Side-chain substitutions in a nanobody against a Streptomyces DUF4352 protein

The target is a DUF4352 domain-containing protein from Streptomyces, and the sequence used here may represent a single domain of it: MGDSLDLTGLEDGESLAVTVVKVVDPARAENDFSTPDAGKRFVAVQFRLKNTGTAAYSDSPSNGARLVDAQGQSFDPTYEDTAAGPGFPGSVTAAPGDSVLGFITFEVPVGSRIAKVQFTMSSGFAGDTGQWEVPAR

The binding site consists mostly of loops and strands, with a mixture of hydrophobic, polar and charged side chains. The starting binder is a nanobody with this sequence: EVQLVESGGGLVQPGGSLTLSCAASGSPVTKLSVAWYRQAPGKKRELVAGIAPSGYKFFMDSVKGRFTISRDNAKNSVYLQMNSLRAEDTAVYYCAALDFSGAEKYVYWGQGTLVTVSS

A model of the two together, with the target as the first chain:
Amino acid sequence: MGDSLDLTGLEDGESLAVTVVKVVDPARAENDFSTPDAGKRFVAVQFRLKNTGTAAYSDSPSNGARLVDAQGQSFDPTYEDTAAGPGFPGSVTAAPGDSVLGFITFEVPVGSRIAKVQFTMSSGFAGDTGQWEVPAR
Amino acid sequence: EVQLVESGGGLVQPGGSLTLSCAASGSPVTKLSVAWYRQAPGKKRELVAGIAPSGYKFFMDSVKGRFTISRDNAKNSVYLQMNSLRAEDTAVYYCAALDFSGAEKYVYWGQGTLVTVSS
């Protein structure tokens, strides 16, 4: 956690230095209209994406993020915001050298212990996947 | 095991519309993240729009408000509706899919369909 991983995208010149800055588990719903389903909780993960490539970064980064629990079950993002902080917009751009920061939210069963965070560039289509271990709470 | 076949490309005037289809086989389309990429001559492939297994839809800024995406589970297909087309939309459009339903990630690409926007 906090470590930066160098990842490459689908096309030449696409690369990011990706940091998992914070994991908020559980994350409080932002409002009463967007709450987790029964038996579920929100987990919010804050990513910093620094464009280390030569090409402009243009992607929907939530599409490339996954959580994995201690039993190996993976979870897709919900595309919801939480009280933990602002999420990424659906379309993110960054010039070479620039950074963007945002939360990605997941909805997971209350009994699941989250063990890993994964991120893959190009909405998951790149071949290079970063993985961060999440310490037990 | 997953195969993707695009169709619906063609020649259209600026301001016109086209519907692209991506027919999937080998996996239910509801288990796939499906995205449309396009590649203009001399340029790199760029993301256009997509739909997650949950049904969440996303669009890059260059097409937002002009393109829509839908999924037909009975036909196991994804459609890209392109309206208000511009010359800069001219490209080969590729359907791509991610299958995370098993233990490993698999990536599949279609053959592409050409869209030409010209007066």

Residues are numbered sequentially along each chain, without an antibody numbering scheme. All structures and effects on binding are computed, and none has been tested experimentally. Each candidate is made from the best design so far, called the baseline, and is compared with it.

The first candidate changes Phe58 to Leu in the binder's CDR2, and the predicted effect on affinity is strongly detrimental. Phe58 rests against the target's Ser60 and Asn63, whereas the leucine variant cannot be placed reliably on the target. A flat ring may cover this polar surface in a way that a smaller, branched side chain cannot.

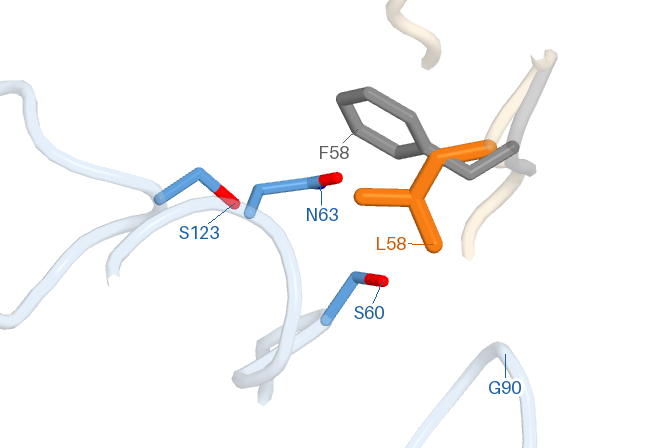
Phe58 to Leu, laid onto the baseline's pose, with the old side chain in gray, the new one in orange and target residues, including Ser60 and Asn63, in blue. In every panel, a dashed line is a polar contact in that particular model; some don't hold up in repeat predictions, and the text doesn't count them.

With Phe58 to Gln, the computed affinity is lower than the baseline's. Glutamine could in principle hydrogen bond to the target's Ser60 or Asn63, but no dependable arrangement of the complex emerges. Matching a polar surface with a polar side chain apparently does not make up for losing the ring.

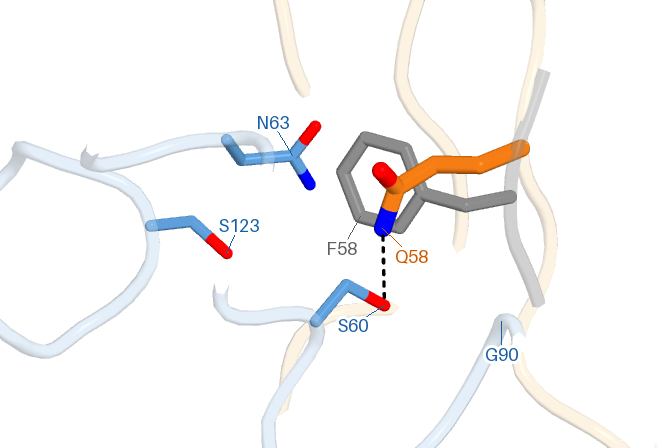
Phe58 to Gln beside the target's Ser60, Asn63, Gly90 and Ser123.

Phe58 to Tyr is flagged for a possible large loss of affinity. Tyrosine keeps the ring and adds only a hydroxyl, yet the binding mode again becomes uncertain. Aromatic character is therefore not enough, perhaps because the hydroxyl lacks room or a hydrogen-bonding partner.

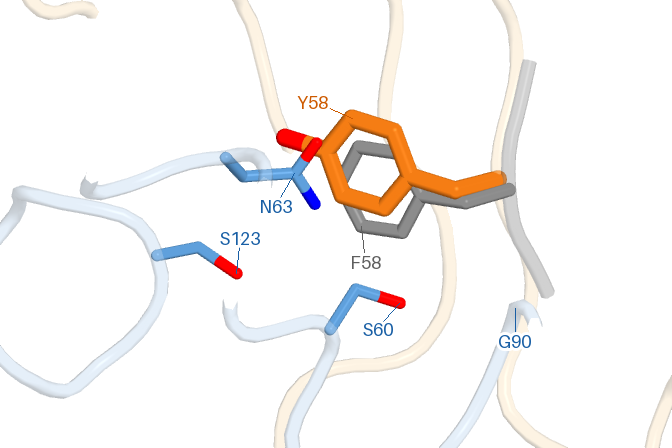
Phe58 to Tyr near the target's Ser60 and Asn63.

The next candidate combines Phe58 to Thr with two CDR3 substitutions, Leu98 to Met and Phe100 to Gln, and is predicted to hold the target far more loosely. In the baseline, Leu98 lies against the target's Gly124 and Phe125, and Phe100 against its Arg66. The variant has no trustworthy placement, and because three packing residues change together, the loss cannot be assigned to any one.

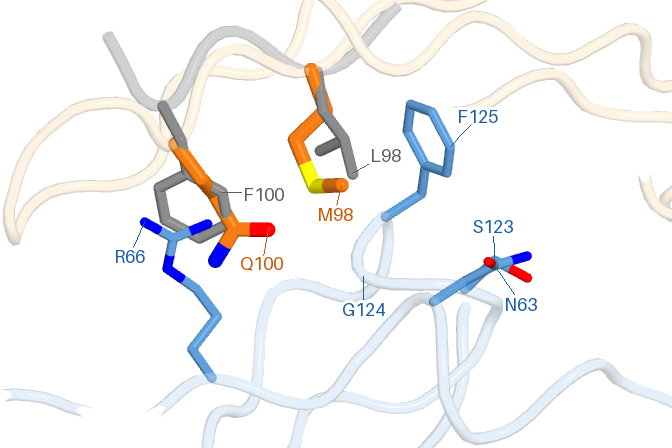
Leu98 to Met and Phe100 to Gln with the target's Arg66, Gly124 and Phe125.

The calculations indicate that Ser54 to Tyr, in CDR2, disfavors complex formation. Serine only grazes the target's Tyr79, and the new ring makes fuller contact with it. However, the binder shifts, separating its Phe58, Met60 and Val107 from the target's Ser60, Asp59 and Phe125, respectively. The local gain seems to cost more packing than it supplies.

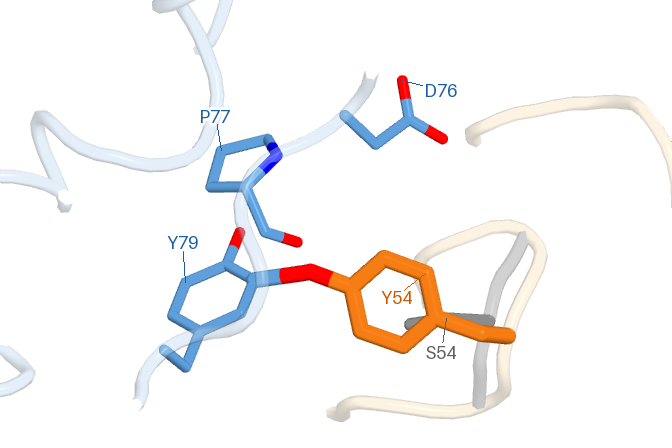
Ser54 to Tyr beside the target's Asp76, Pro77 and Tyr79.

The expected effect of Lys105 to Phe, in CDR3, is strongly detrimental to affinity. Lysine donates hydrogen bonds to the target's backbone at Gly124 and Ala126. A phenyl ring cannot do so, which may explain why the variant finds no well-defined position on the target.

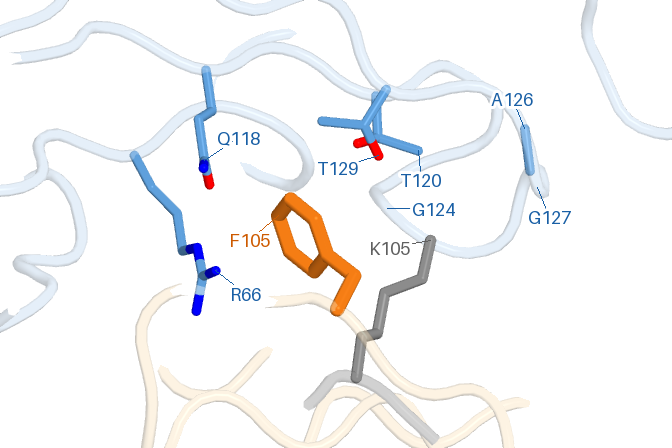
Lys105 to Phe near the target's Thr120, Gly124 and Ala126.

With Phe59 to Val, in CDR2, the modeled affinity is higher than the baseline's. Both side chains make only marginal contact with the target's Ser91, so the contacts do not explain the improvement. This candidate replaces the starting design as the baseline.

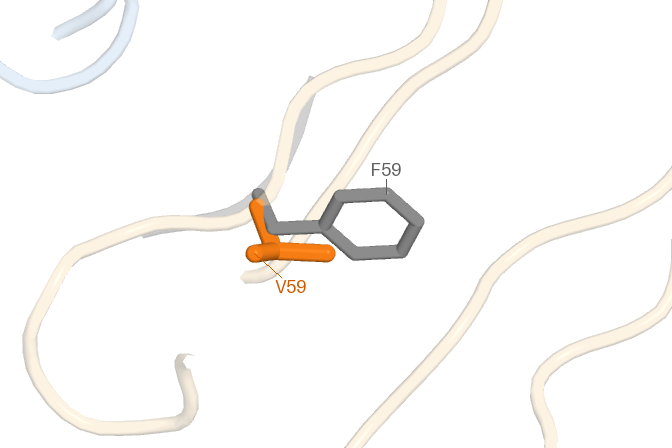
Phe59 to Val, with no target residue close enough to be drawn.

Ala97 to Asp, in CDR3, points to a large predicted loss of affinity. Alanine sits at the fringe of the target's Phe125, and with aspartate the complex cannot be modeled with confidence. A carboxylate is costly to shield from water, and here it may disturb either the hydrophobic patch or the base of the binder's loop.

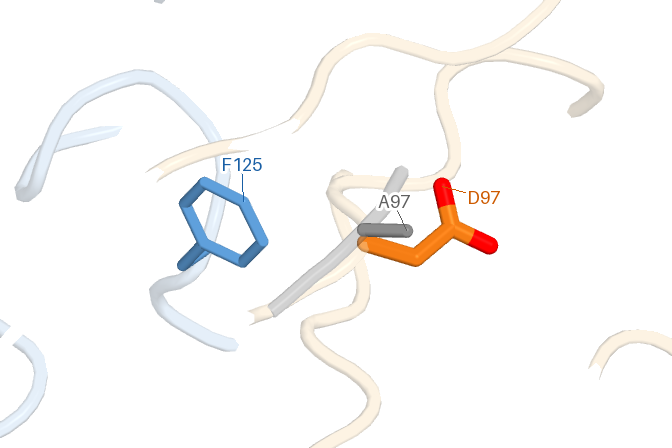
Ala97 to Asp, laid onto the baseline's pose, near the target's Phe125.

After Ser33 to Arg in CDR1, together with Tyr56 to Ile and Phe58 to Leu in CDR2, the binder is expected to hold the target more loosely. Ser33 scarcely reaches the target's Phe125, while Arg33 lies against its Asn63 and hydrogen bonds to both Asn63 and Tyr79. Ile56 retains the packing with Tyr79, and Leu58 keeps contact with the target's Ser60 but loses Asn63.

Elsewhere, the binder's Ala103 meets the target's Val68, but its Arg45, Ala52 and Asp61 lose interactions with the target's Leu10, Tyr79 and Ser91, respectively. Arg33 may partly compensate for the missing Phe58 ring, although it is never tested alone.

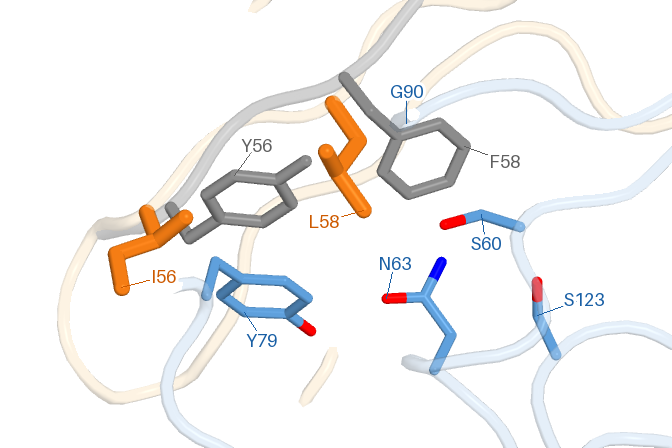
Phe58 to Leu and Tyr56 to Ile with the target's Ser60, Asn63 and Tyr79.

Lys105 to Arg is calculated to favor complex formation. Arginine preserves the hydrogen bonds to the target's backbone at Gly124 and Ala126 and adds one to its Thr129, although the binder's Asp61 loses a bond to the target's Ser91. Taken with the phenylalanine result, this suggests that the position suits a long, positively charged hydrogen-bond donor. Arg105 joins Val59 in the baseline.

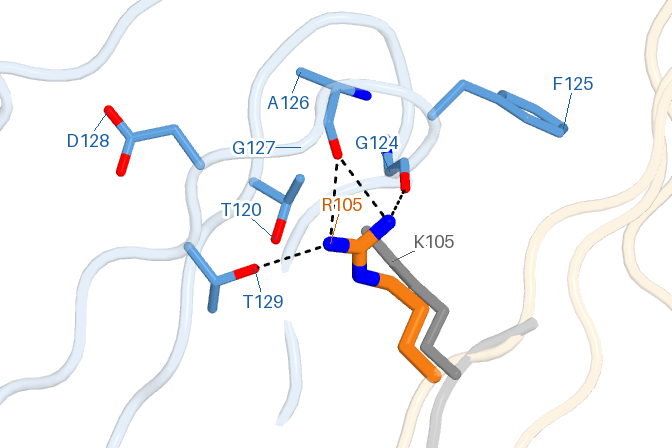
Lys105 to Arg beside the target's Gly124, Ala126 and Thr129.

Phe58 to Leu is now tried on this baseline, and its predicted effect on affinity is strongly detrimental. Without the ring against the target's Ser60 and Asn63, the model again settles on no reliable complex. The gains at positions 59 and 105 evidently do not make Phe58 dispensable.

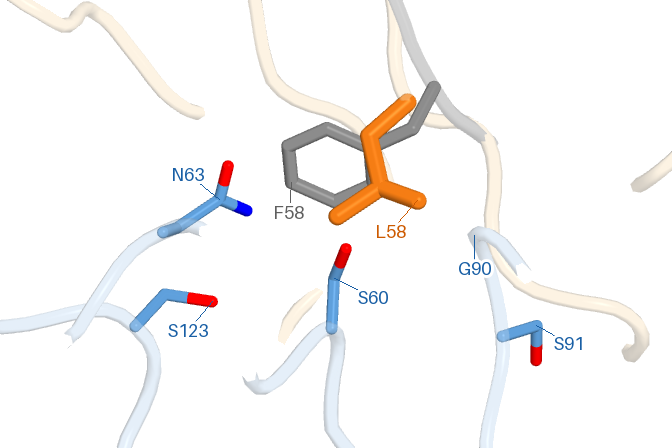
Phe58 to Leu, laid onto the baseline's pose, near the target's Ser60, Asn63 and Ser91.

With Leu98 to Ile, the computed affinity falls below the baseline's. Both isomers contact the target's Gly124 and Phe125, but the binder's Met60 parts from the target's Ser58. Isoleucine branches closer to the backbone and may alter how the binder sits, so equal size and hydrophobicity need not mean equal fit.

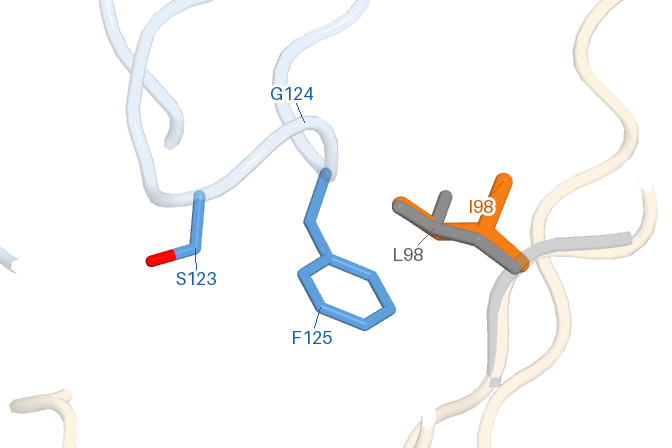
Leu98 to Ile beside the target's Ser123, Gly124 and Phe125.

Tyr56 to Trp registers as roughly neutral for predicted affinity. The larger ring keeps contact with the target's Tyr79 and extends to its Gly90, while the binder's Phe58 loses touch with the target's Asn63. The gain and loss may cancel, and the baseline keeps Tyr56.

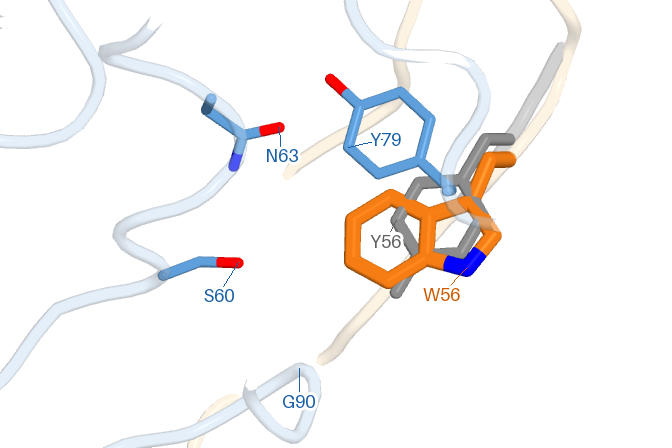
Tyr56 to Trp with the target's Asn63, Tyr79 and Gly90.

After Phe100 to Tyr, the binder is predicted to hold the target about as tightly as before. Either ring lies against the target's Arg66, a common pairing of aromatic and positively charged groups. The hydroxyl adds no new contact, and the substitution is not retained.

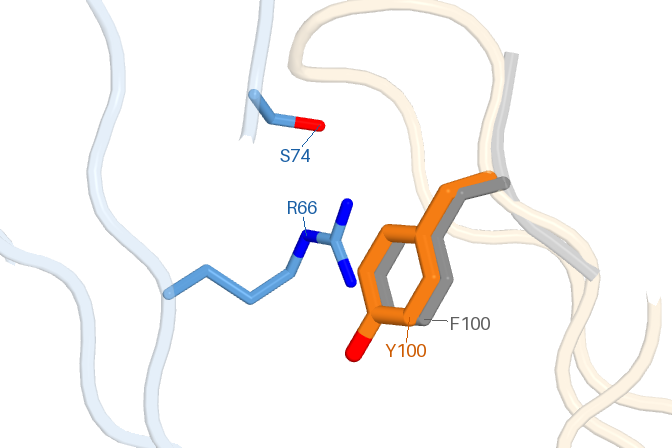
Phe100 to Tyr near the target's Arg66 and Ser74.

The calculations indicate that Tyr56 to Ile, on its own, disfavors complex formation. Isoleucine still meets the target's Tyr79, but the binder's Ala52, Phe58 and Met60 lose their packing with the target's Tyr79, Ser60 and Ser58, respectively. Since tryptophan is tolerated, a broad ring here probably helps to seat the neighboring residues.

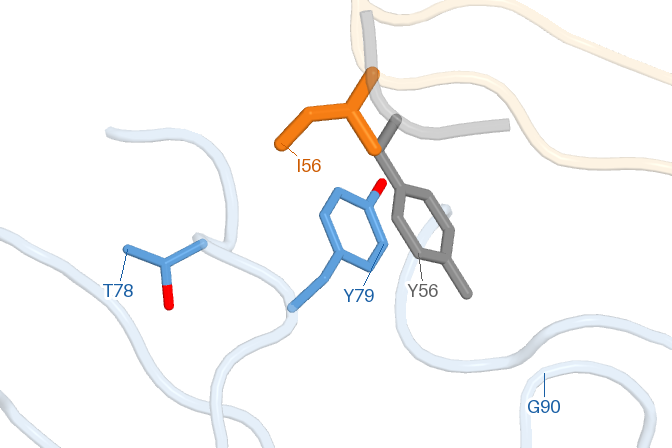
Tyr56 to Ile beside the target's Thr78, Tyr79 and Gly90.

Another candidate combines Tyr56 to Trp, Val59 back to Phe and, in CDR3, Asp99 to Val. The predicted effect on affinity is beneficial, and all three are carried forward. Trp56 again spans the target's Tyr79 and Gly90, position 59 still only brushes its Ser91, and neither residue at 99 contacts the target consistently.

Farther away, the binder's Asp61 trades a backbone hydrogen bond to the target's Ser91 for one through its side chain, and the binder's Lys64 also bonds to that serine. Arg105 loses its bond to the target's Thr129, and the binder's Trp109 loses contact with the target's Phe125. Trp56 alone is neutral and Val59 earlier outranks Phe59, which makes Val99 a plausible indirect contributor. No candidate isolates it, however, so the credit belongs to the combination.

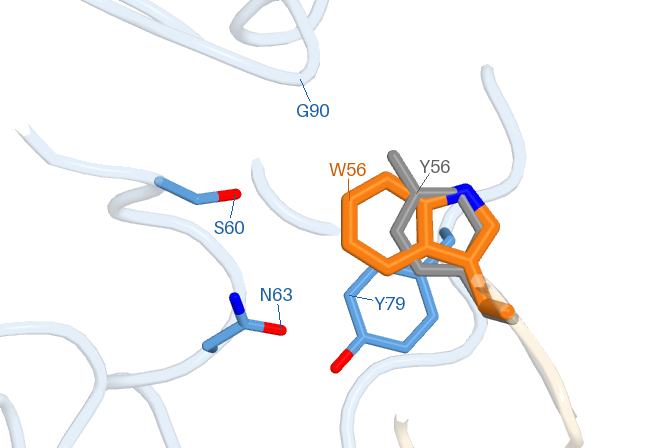
Tyr56 to Trp near the target's Ser60, Asn63, Tyr79 and Gly90.

This last candidate is the best overall, with a confidently modeled interface and a predicted ranking far above the start. Its net substitutions are Tyr56 to Trp, Asp99 to Val and Lys105 to Arg, giving this sequence: EVQLVESGGGLVQPGGSLTLSCAASGSPVTKLSVAWYRQAPGKKRELVAGIAPSGWKFFMDSVKGRFTISRDNAKNSVYLQMNSLRAEDTAVYYCAALVFSGAERYVYWGQGTLVTVSS

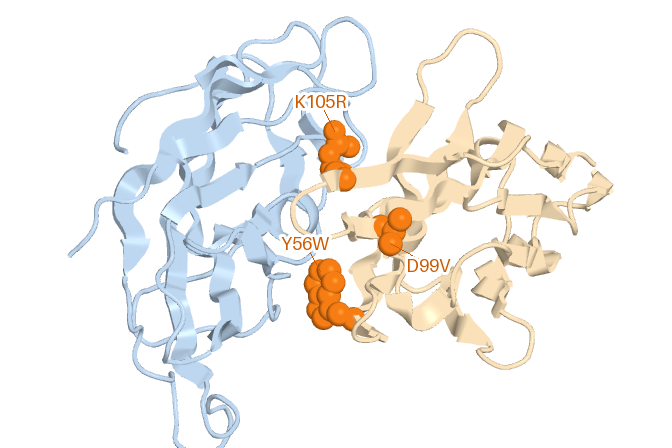
The final complex, with the target in pale blue, the binder in pale orange and the side chains that differ from the start as orange spheres.

The predictions favor a binder that surrounds the target's Phe125 with hydrophobic surface, here from Ala35, Tyr37, Ala96, Leu98 and Val107. The framework supplies much of the modeled interface: Tyr37 and Trp109 cover the target's Leu10, Arg45 forms a salt bridge with its Glu11, and Met60, Asp61 and Lys64 gather around its Ser91. These framework positions are not varied, so their importance is inferred from structure alone.

Among the positions tested, the predictions favor phenylalanine at 58 against the target's Ser60 and Asn63, a large aromatic at 56 against its Tyr79, and leucine at 98. They accept phenylalanine or tyrosine at 100 beside the target's Arg66, and prefer arginine at 105 for bonding to its backbone at Gly124. They disfavor replacing Phe58, even with tyrosine, as well as isoleucine at 56 or 98, aspartate at 97, phenylalanine at 105, and a bulky ring at 54 that gains a local contact while displacing the rest of the binder.